Designing a minibinder against a thioesterase

How does a small protein hold on to a surface that mixes oily side chains, charged groups and exposed backbone? Covering the oily parts is favorable, but every polar group that gives up its water needs a new partner. A site on a thioesterase from Alphaproteobacteria poses this problem for a 69-residue minibinder.

Target sequence: MGPREAYRYWTAIPTRFSDNDMLGHINNVVYFRFFETVVVQFLIEQASLNWQTDPIVPFAIDIRCRFCRPLAYPAAVDAGLVIGTLGTSSVRYDIALHAAGDQAAAAVGHFVHVYVDRQTERPVPIPAPIRAVYERFLAP

Starting binder: GRVTEFVVRARSRLLDEVLELAARGAQGATVTPPPASASLDATVDELAAAYEELRETGDWAIVLRRDDN

Every structure and binding effect here is computed, not measured. Each mutant is compared with the parent, the best design so far, and its swaps carry forward only if it becomes the new parent. The starting binder has no reliable placement on the target.

Mutant 1. What does changing the binder's glutamine 27 to glutamate do? This loop residue has no dependable contacts. Prediction: computed binding stays about level, and the parent remains. The binder is still unplaced, so the added charge has no identifiable partner.

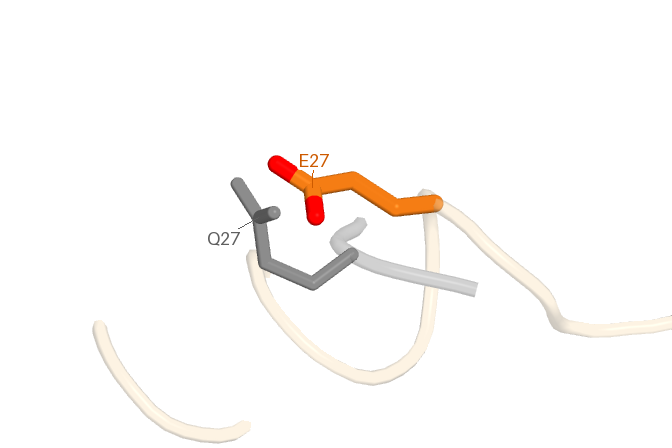
Glutamine 27 to glutamate, with the old side chain gray and the new one orange; target residues, blue in close-ups, are too distant to appear here. Only one of the repeated predictions is pictured each time, with dashes for its possible hydrogen bonds; the text follows the consensus of the predictions, so the two can differ.

Mutant 2. What about valine 18 to proline, in the binder's first helix? The valine has no known target partner. Prediction: the calculation disfavors the swap. No clear binding position emerges. Proline lacks the backbone NH that a helix uses for hydrogen bonding, so it may disturb the fold.

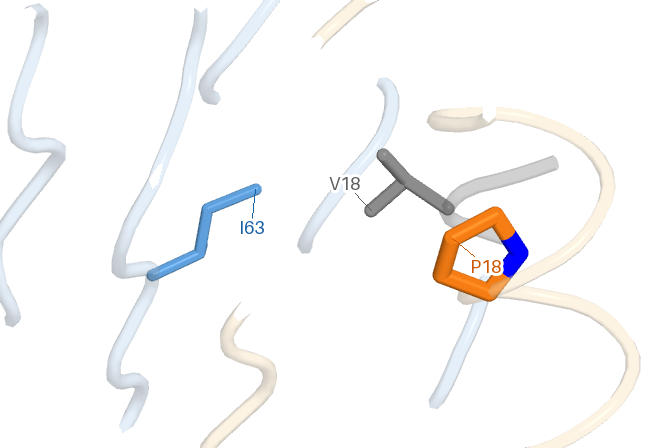
Valine 18 to proline, shown with target Ile63.

Mutant 3. How does the second helix take leucine 47 to arginine? The leucine's contacts are likewise undefined. Prediction: computed binding goes down. The placement remains uncertain, though putting a charge in an oily position could plausibly upset packing.

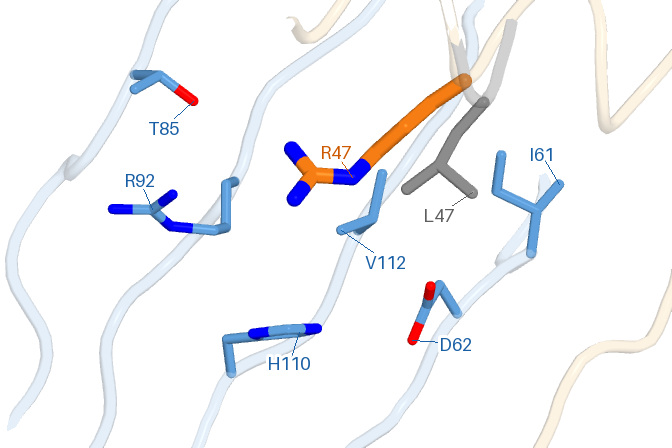
Leucine 47 to arginine, with target residues including Asp62, Arg92 and Val112.

Mutant 4. What comes of pairing phenylalanine 6 to valine, in the first strand, with valine 44 to threonine, in the second helix? Neither has an established contact. Prediction: the calculation shows little preference, and the parent stays. The mutant offers no trustworthy interface to interpret.

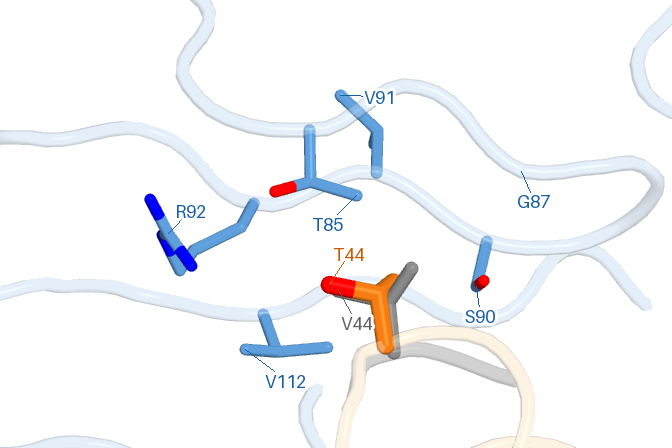
Valine 44 to threonine, with target residues including Thr85, Ser90 and Arg92.

Mutant 5. What happens with proline 33 to isoleucine and proline 34 to arginine? These neighbors in the second strand have no settled target partners. Prediction: the pair is expected to stabilize the complex greatly, and this becomes the parent. The binder now docks in a defined position. Its Ile33 rests against target Ile63, and their backbones hydrogen-bond. Its Arg34 forms a salt bridge with target Asp62, despite the target's Arg64 nearby. Removing the prolines probably lets the strand pair with the target's strand, but neither swap can be credited alone.

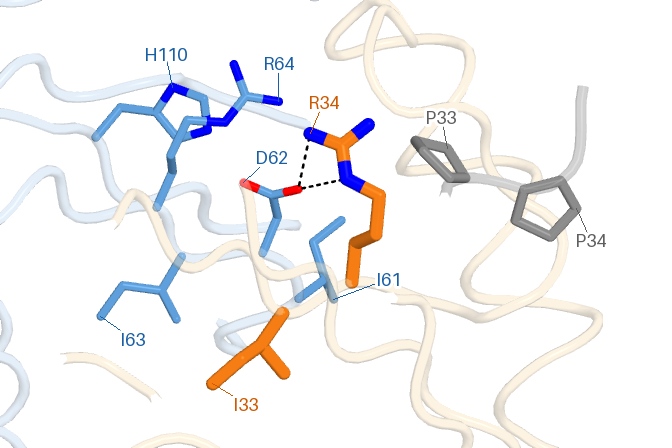
Proline 33 to isoleucine and proline 34 to arginine near target Asp62, Ile63 and Arg64, with the old binder laid onto the new pose.

Mutant 6. How do isoleucine 33 to histidine and leucine 40 to tryptophan fare? Ile33 pairs with target Ile63, while the loop residue Leu40 hydrogen-bonds through its backbone to target Arg64. Prediction: computed binding falls sharply. The defined docking disappears. A polar histidine may suit Ile63 poorly, or the bulky tryptophan may not fit.

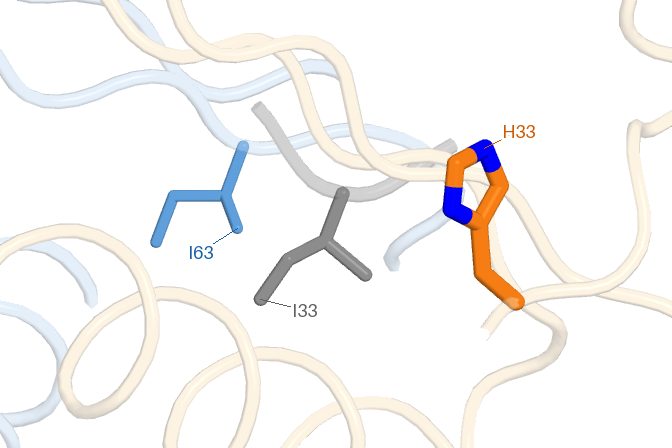
Isoleucine 33 to histidine beside target Ile63, with the mutant laid onto the parent's pose.

Mutant 7. What follows from glycine 28 to glutamate plus proline 35 to histidine? These second-strand residues only graze target Phe67 and Ile61, respectively. Prediction: the calculation strongly disfavors the pair. Neither replacement holds a steady contact, and binder Ile33 loses its packing against target Ile63. The larger side chains may unsettle the strand.

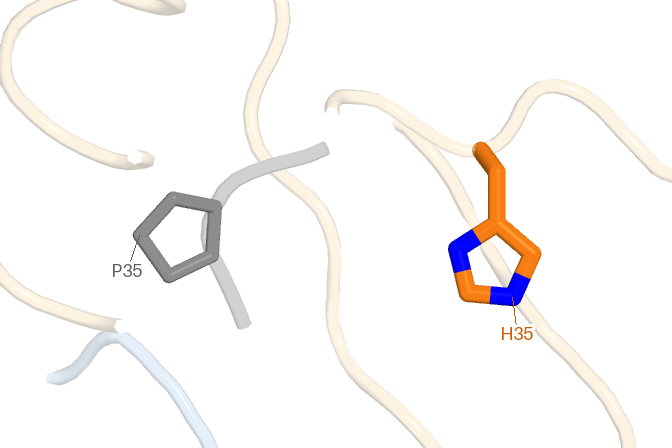
Proline 35 to histidine, with the old binder laid onto the new pose and no target residue near enough to draw.

Mutant 8. Does glutamate 52 to aspartate make a difference? From the second helix, Glu52 forms a salt bridge with target Arg122 and leans on Pro123. Prediction: the mutant is expected to bind more weakly. Asp52 keeps the bridge but leaves Pro123. Binder Arg55 gains a bridge to target Glu121, yet it and binder Tyr51 lose hydrogen bonds to the target backbone, and binder Val44 stops packing against target Ser90. The helix may be sitting differently, perhaps because aspartate is a poor helix former.

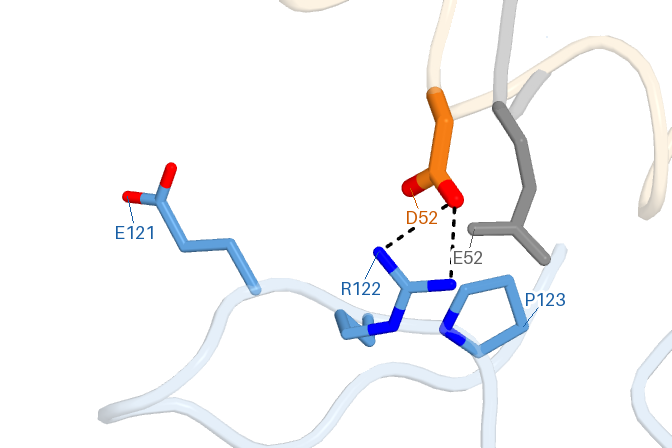
Glutamate 52 to aspartate, with target Glu121, Arg122 and Pro123.

Mutant 9. What does glutamine 27 to glutamate do in the present parent? Gln27 now hydrogen-bonds to target Asn28. Prediction: computed binding goes up, and the swap is kept. Glu27 retains that bond and also nestles against Asn28. Binder Asp16 gains a salt bridge to target Arg33, and binder Ile33 shifts its packing from target Ile63 to Phe32, which binder Val31 releases. The same swap is neutral in mutant 1, suggesting that it helps only once the binder is docked.

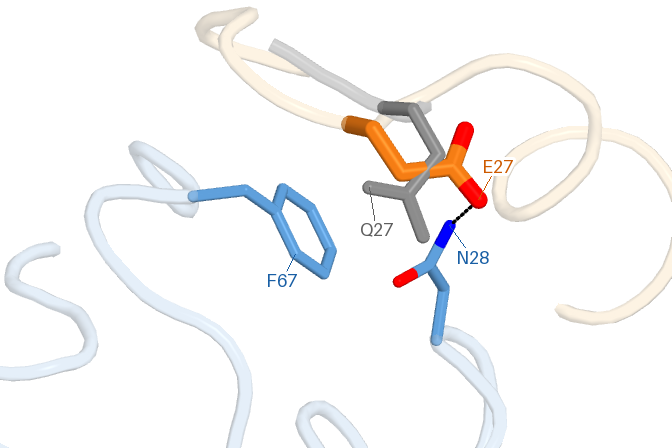
Glutamine 27 to glutamate, with target Asn28 and Phe67.

Mutant 10. What about leucine 19 to phenylalanine with tyrosine 51 to arginine? In the first helix, Leu19 touches target Phe32 and Ile63. In the second, Tyr51 lies against target Phe59, Ile61, Val114, Val116 and Pro123 and hydrogen-bonds to the Glu121 backbone. Prediction: computed binding barely moves, so the parent stands. Phe19 keeps the same partners, while Arg51 gives up Ile61 and Val114 and makes a salt bridge with Glu121. Gains and losses may cancel.

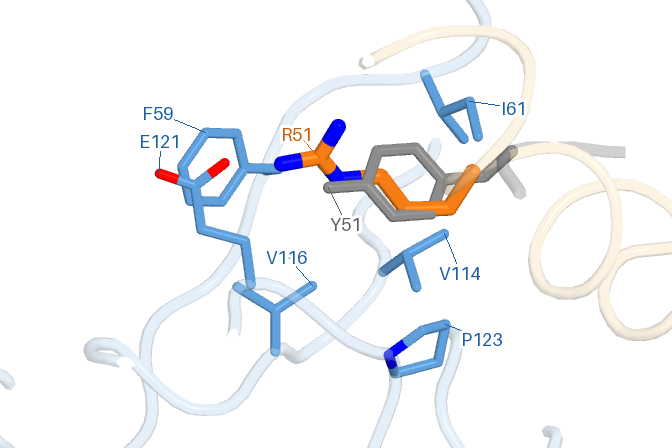
Tyrosine 51 to arginine, with target residues including Phe59, Val116, Glu121 and Pro123.

Mutant 11. How does the first helix respond to leucine 15 to isoleucine and alanine 23 to leucine? Leu15 brushes target Ala60, and Ala23 sits against target Asn28 and Val29. Prediction: the swaps destabilize the modelled complex. Leu23 additionally reaches target Phe32 and Phe67, but Ile15 has no lasting contact, and binder Asp16, Leu19 and Glu20 lose their holds on target Arg33, Ile63 and Val29. Extra bulk or altered branching may displace the helix.

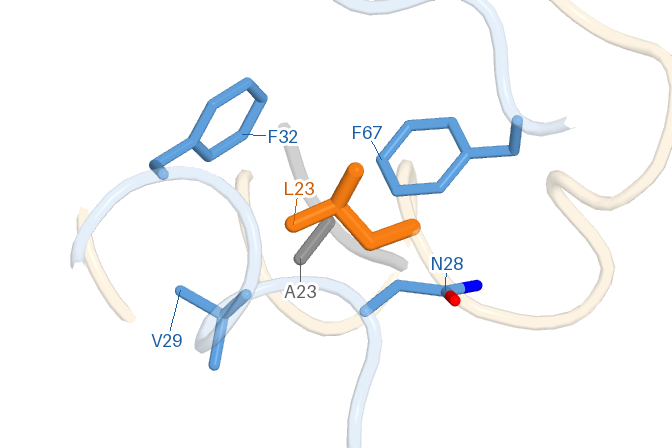
Alanine 23 to leucine, with target Asn28, Val29, Phe32 and Phe67.

Mutant 12. What is the effect of serine 12 to glycine with glutamate 52 to valine? Ser12, in a loop, has no steady partner, while Glu52 meets target Arg122 and Pro123. Prediction: the mutant is expected to bind more tightly and becomes the parent. Gly12 makes no steady contact either, and Val52 only skims the glutamate's partners, so that salt bridge appears dispensable. Some other contacts fade, but binder Leu14 now meets target Phe59, and binder Leu15 meets target Ala60 and Ile63. Glycine may let these leucines settle in, although its effect is not isolated.

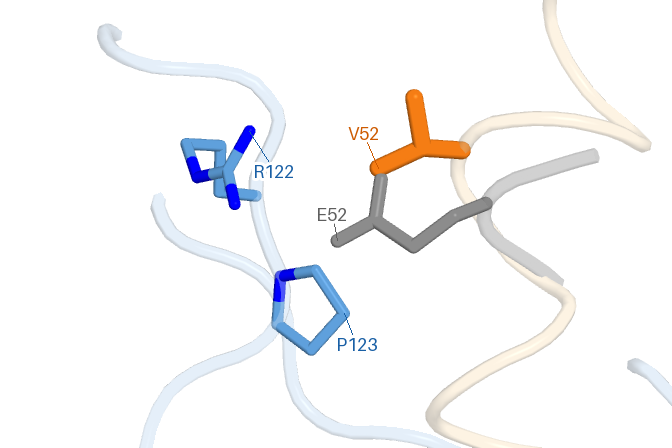
Glutamate 52 to valine, with target Arg122 and Pro123.

Mutant 13. What does alanine 26 to leucine bring? This loop alanine rests on target Asn28 and Phe67. Prediction: computed binding drops steeply. Leu26 keeps both partners and adds a backbone hydrogen bond to Asn28, but binder Leu14 and Leu15 lose their packing. Making room for the larger side chain may tilt the first helix away.

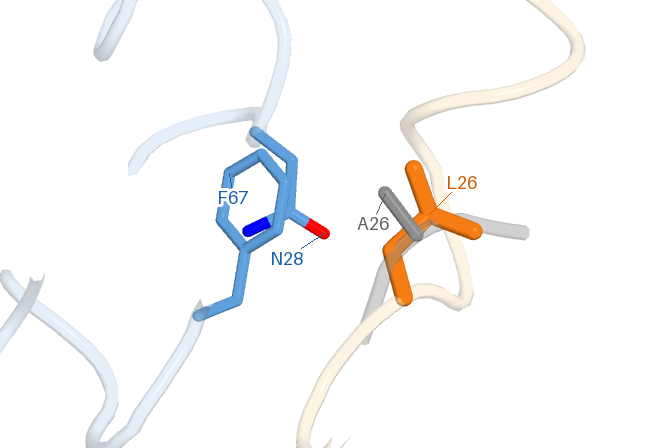
Alanine 26 to leucine, with target Asn28 and Phe67.

Mutant 14. How does leucine 14 to isoleucine compare? From the loop just before the first helix, Leu14 touches target Phe59. Prediction: the swap is heavily disfavored by the calculation. Ile14 finds no steady contact, and neighboring Leu15 comes off target Ala60 and Ile63. The two side chains are equal in size, so isoleucine's branch next to the backbone is the likely problem.

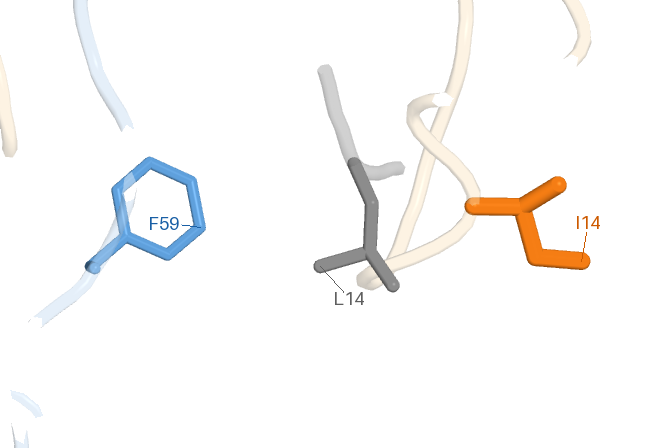
Leucine 14 to isoleucine, with target Phe59.

Mutant 15. What results from valine 31 to alanine and leucine 54 to tyrosine? The strand's Val31 touches target Phe32 and Phe67 and pairs with the Cys65 backbone; the second helix's Leu54 covers target Phe59 and Ile61. Prediction: the mutant is expected to bind far more weakly. Ala31 keeps only the backbone bond, Tyr54 has no stable contact, and binder Leu14 and Leu15 let go. Lost hydrophobic packing probably explains this, with either swap potentially responsible.

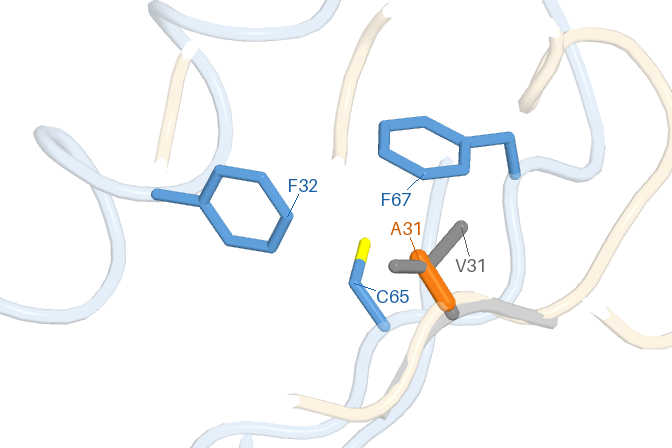
Valine 31 to alanine, with target Phe32, Cys65 and Phe67.

Mutant 16. What happens on changing alanine 29 to glycine? This strand residue hydrogen-bonds to target Phe67, backbone to backbone. Prediction: the swap greatly destabilizes the modelled complex. The bond survives, so local contacts do not explain the result. Binder Leu14 and Leu15 again lose their packing, perhaps because glycine loosens the fold.

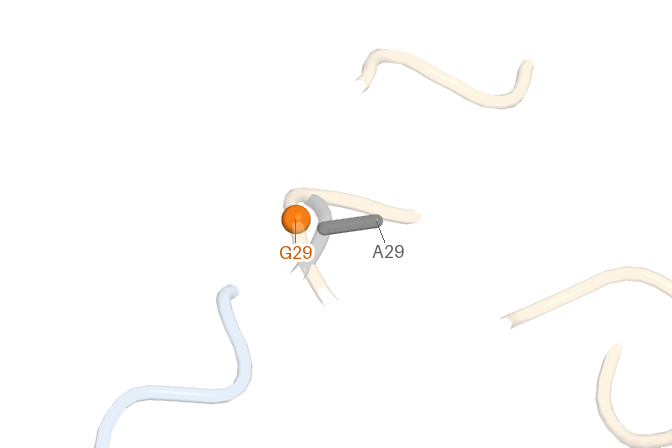
Alanine 29 to glycine, with no target residue close enough to show.

Mutant 17. How does arginine 34 to asparagine fare? Arg34 forms a salt bridge with target Asp62 but lies near the target's positive Arg64. Prediction: computed binding goes down by a wide margin. Asn34 offers Asp62 a hydrogen bond instead, and binder Glu20, Ala23 and Glu27 lose contacts around target Asn28 and Val29. The salt bridge seems worth more than relief from the neighboring like charge.

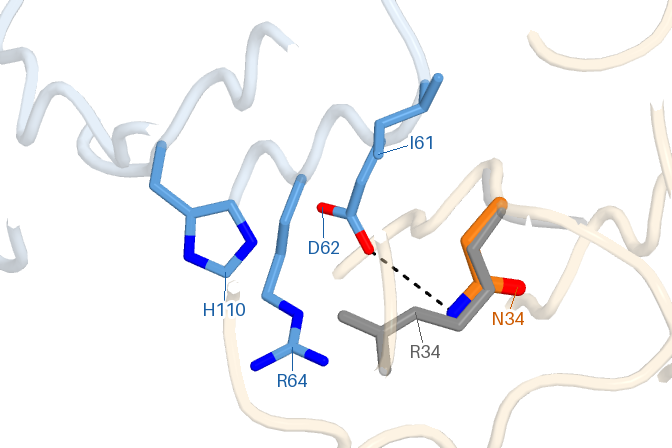
Arginine 34 to asparagine, with target Ile61, Asp62, Arg64 and His110.

The best design overall is mutant 12, predicted to bind far more tightly than the start. It carries serine 12 to glycine, glutamine 27 to glutamate, proline 33 to isoleucine, proline 34 to arginine and glutamate 52 to valine.

Final binder: GRVTEFVVRARGRLLDEVLELAARGAEGATVTIRPASASLDATVDELAAAYVELRETGDWAIVLRRDDN

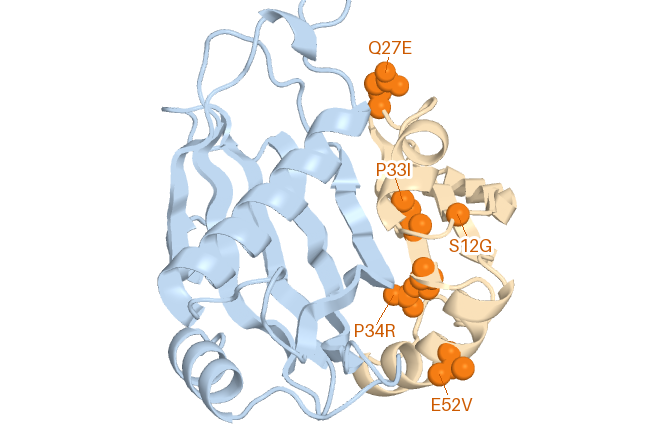
The final complex, with the target pale blue, the binder pale orange and side chains that differ from the start as orange spheres.

What does this target want from a binder? The predictions favor a strand, here binder residues 28 to 35, that pairs with the backbone of target Ile63, Cys65 and Phe67. Along it, they favor branched hydrophobic side chains at 31 and 33, alanine over glycine at 29, and a positive arginine at 34 facing target Asp62. Just before it, glutamate at 27 suits target Asn28.

They also favor well-fitted hydrophobic cover around that strand. Binder Leu14 and Leu15 meet target Phe59, Ala60 and Ile63, and binder Leu19 meets target Phe32. From the second helix, Val44 and Leu47 lie on target Val112, while binder Tyr51 and Leu54 cover target Phe59 and Ile61. A salt bridge from position 52 appears optional.

The calculations argue against proline at binder position 18, the proline pair at 33 and 34, isoleucine at 14, and extra bulk at 26 and possibly 23. A swap that adds contacts locally can still lower predicted binding, so each is best judged across the whole interface.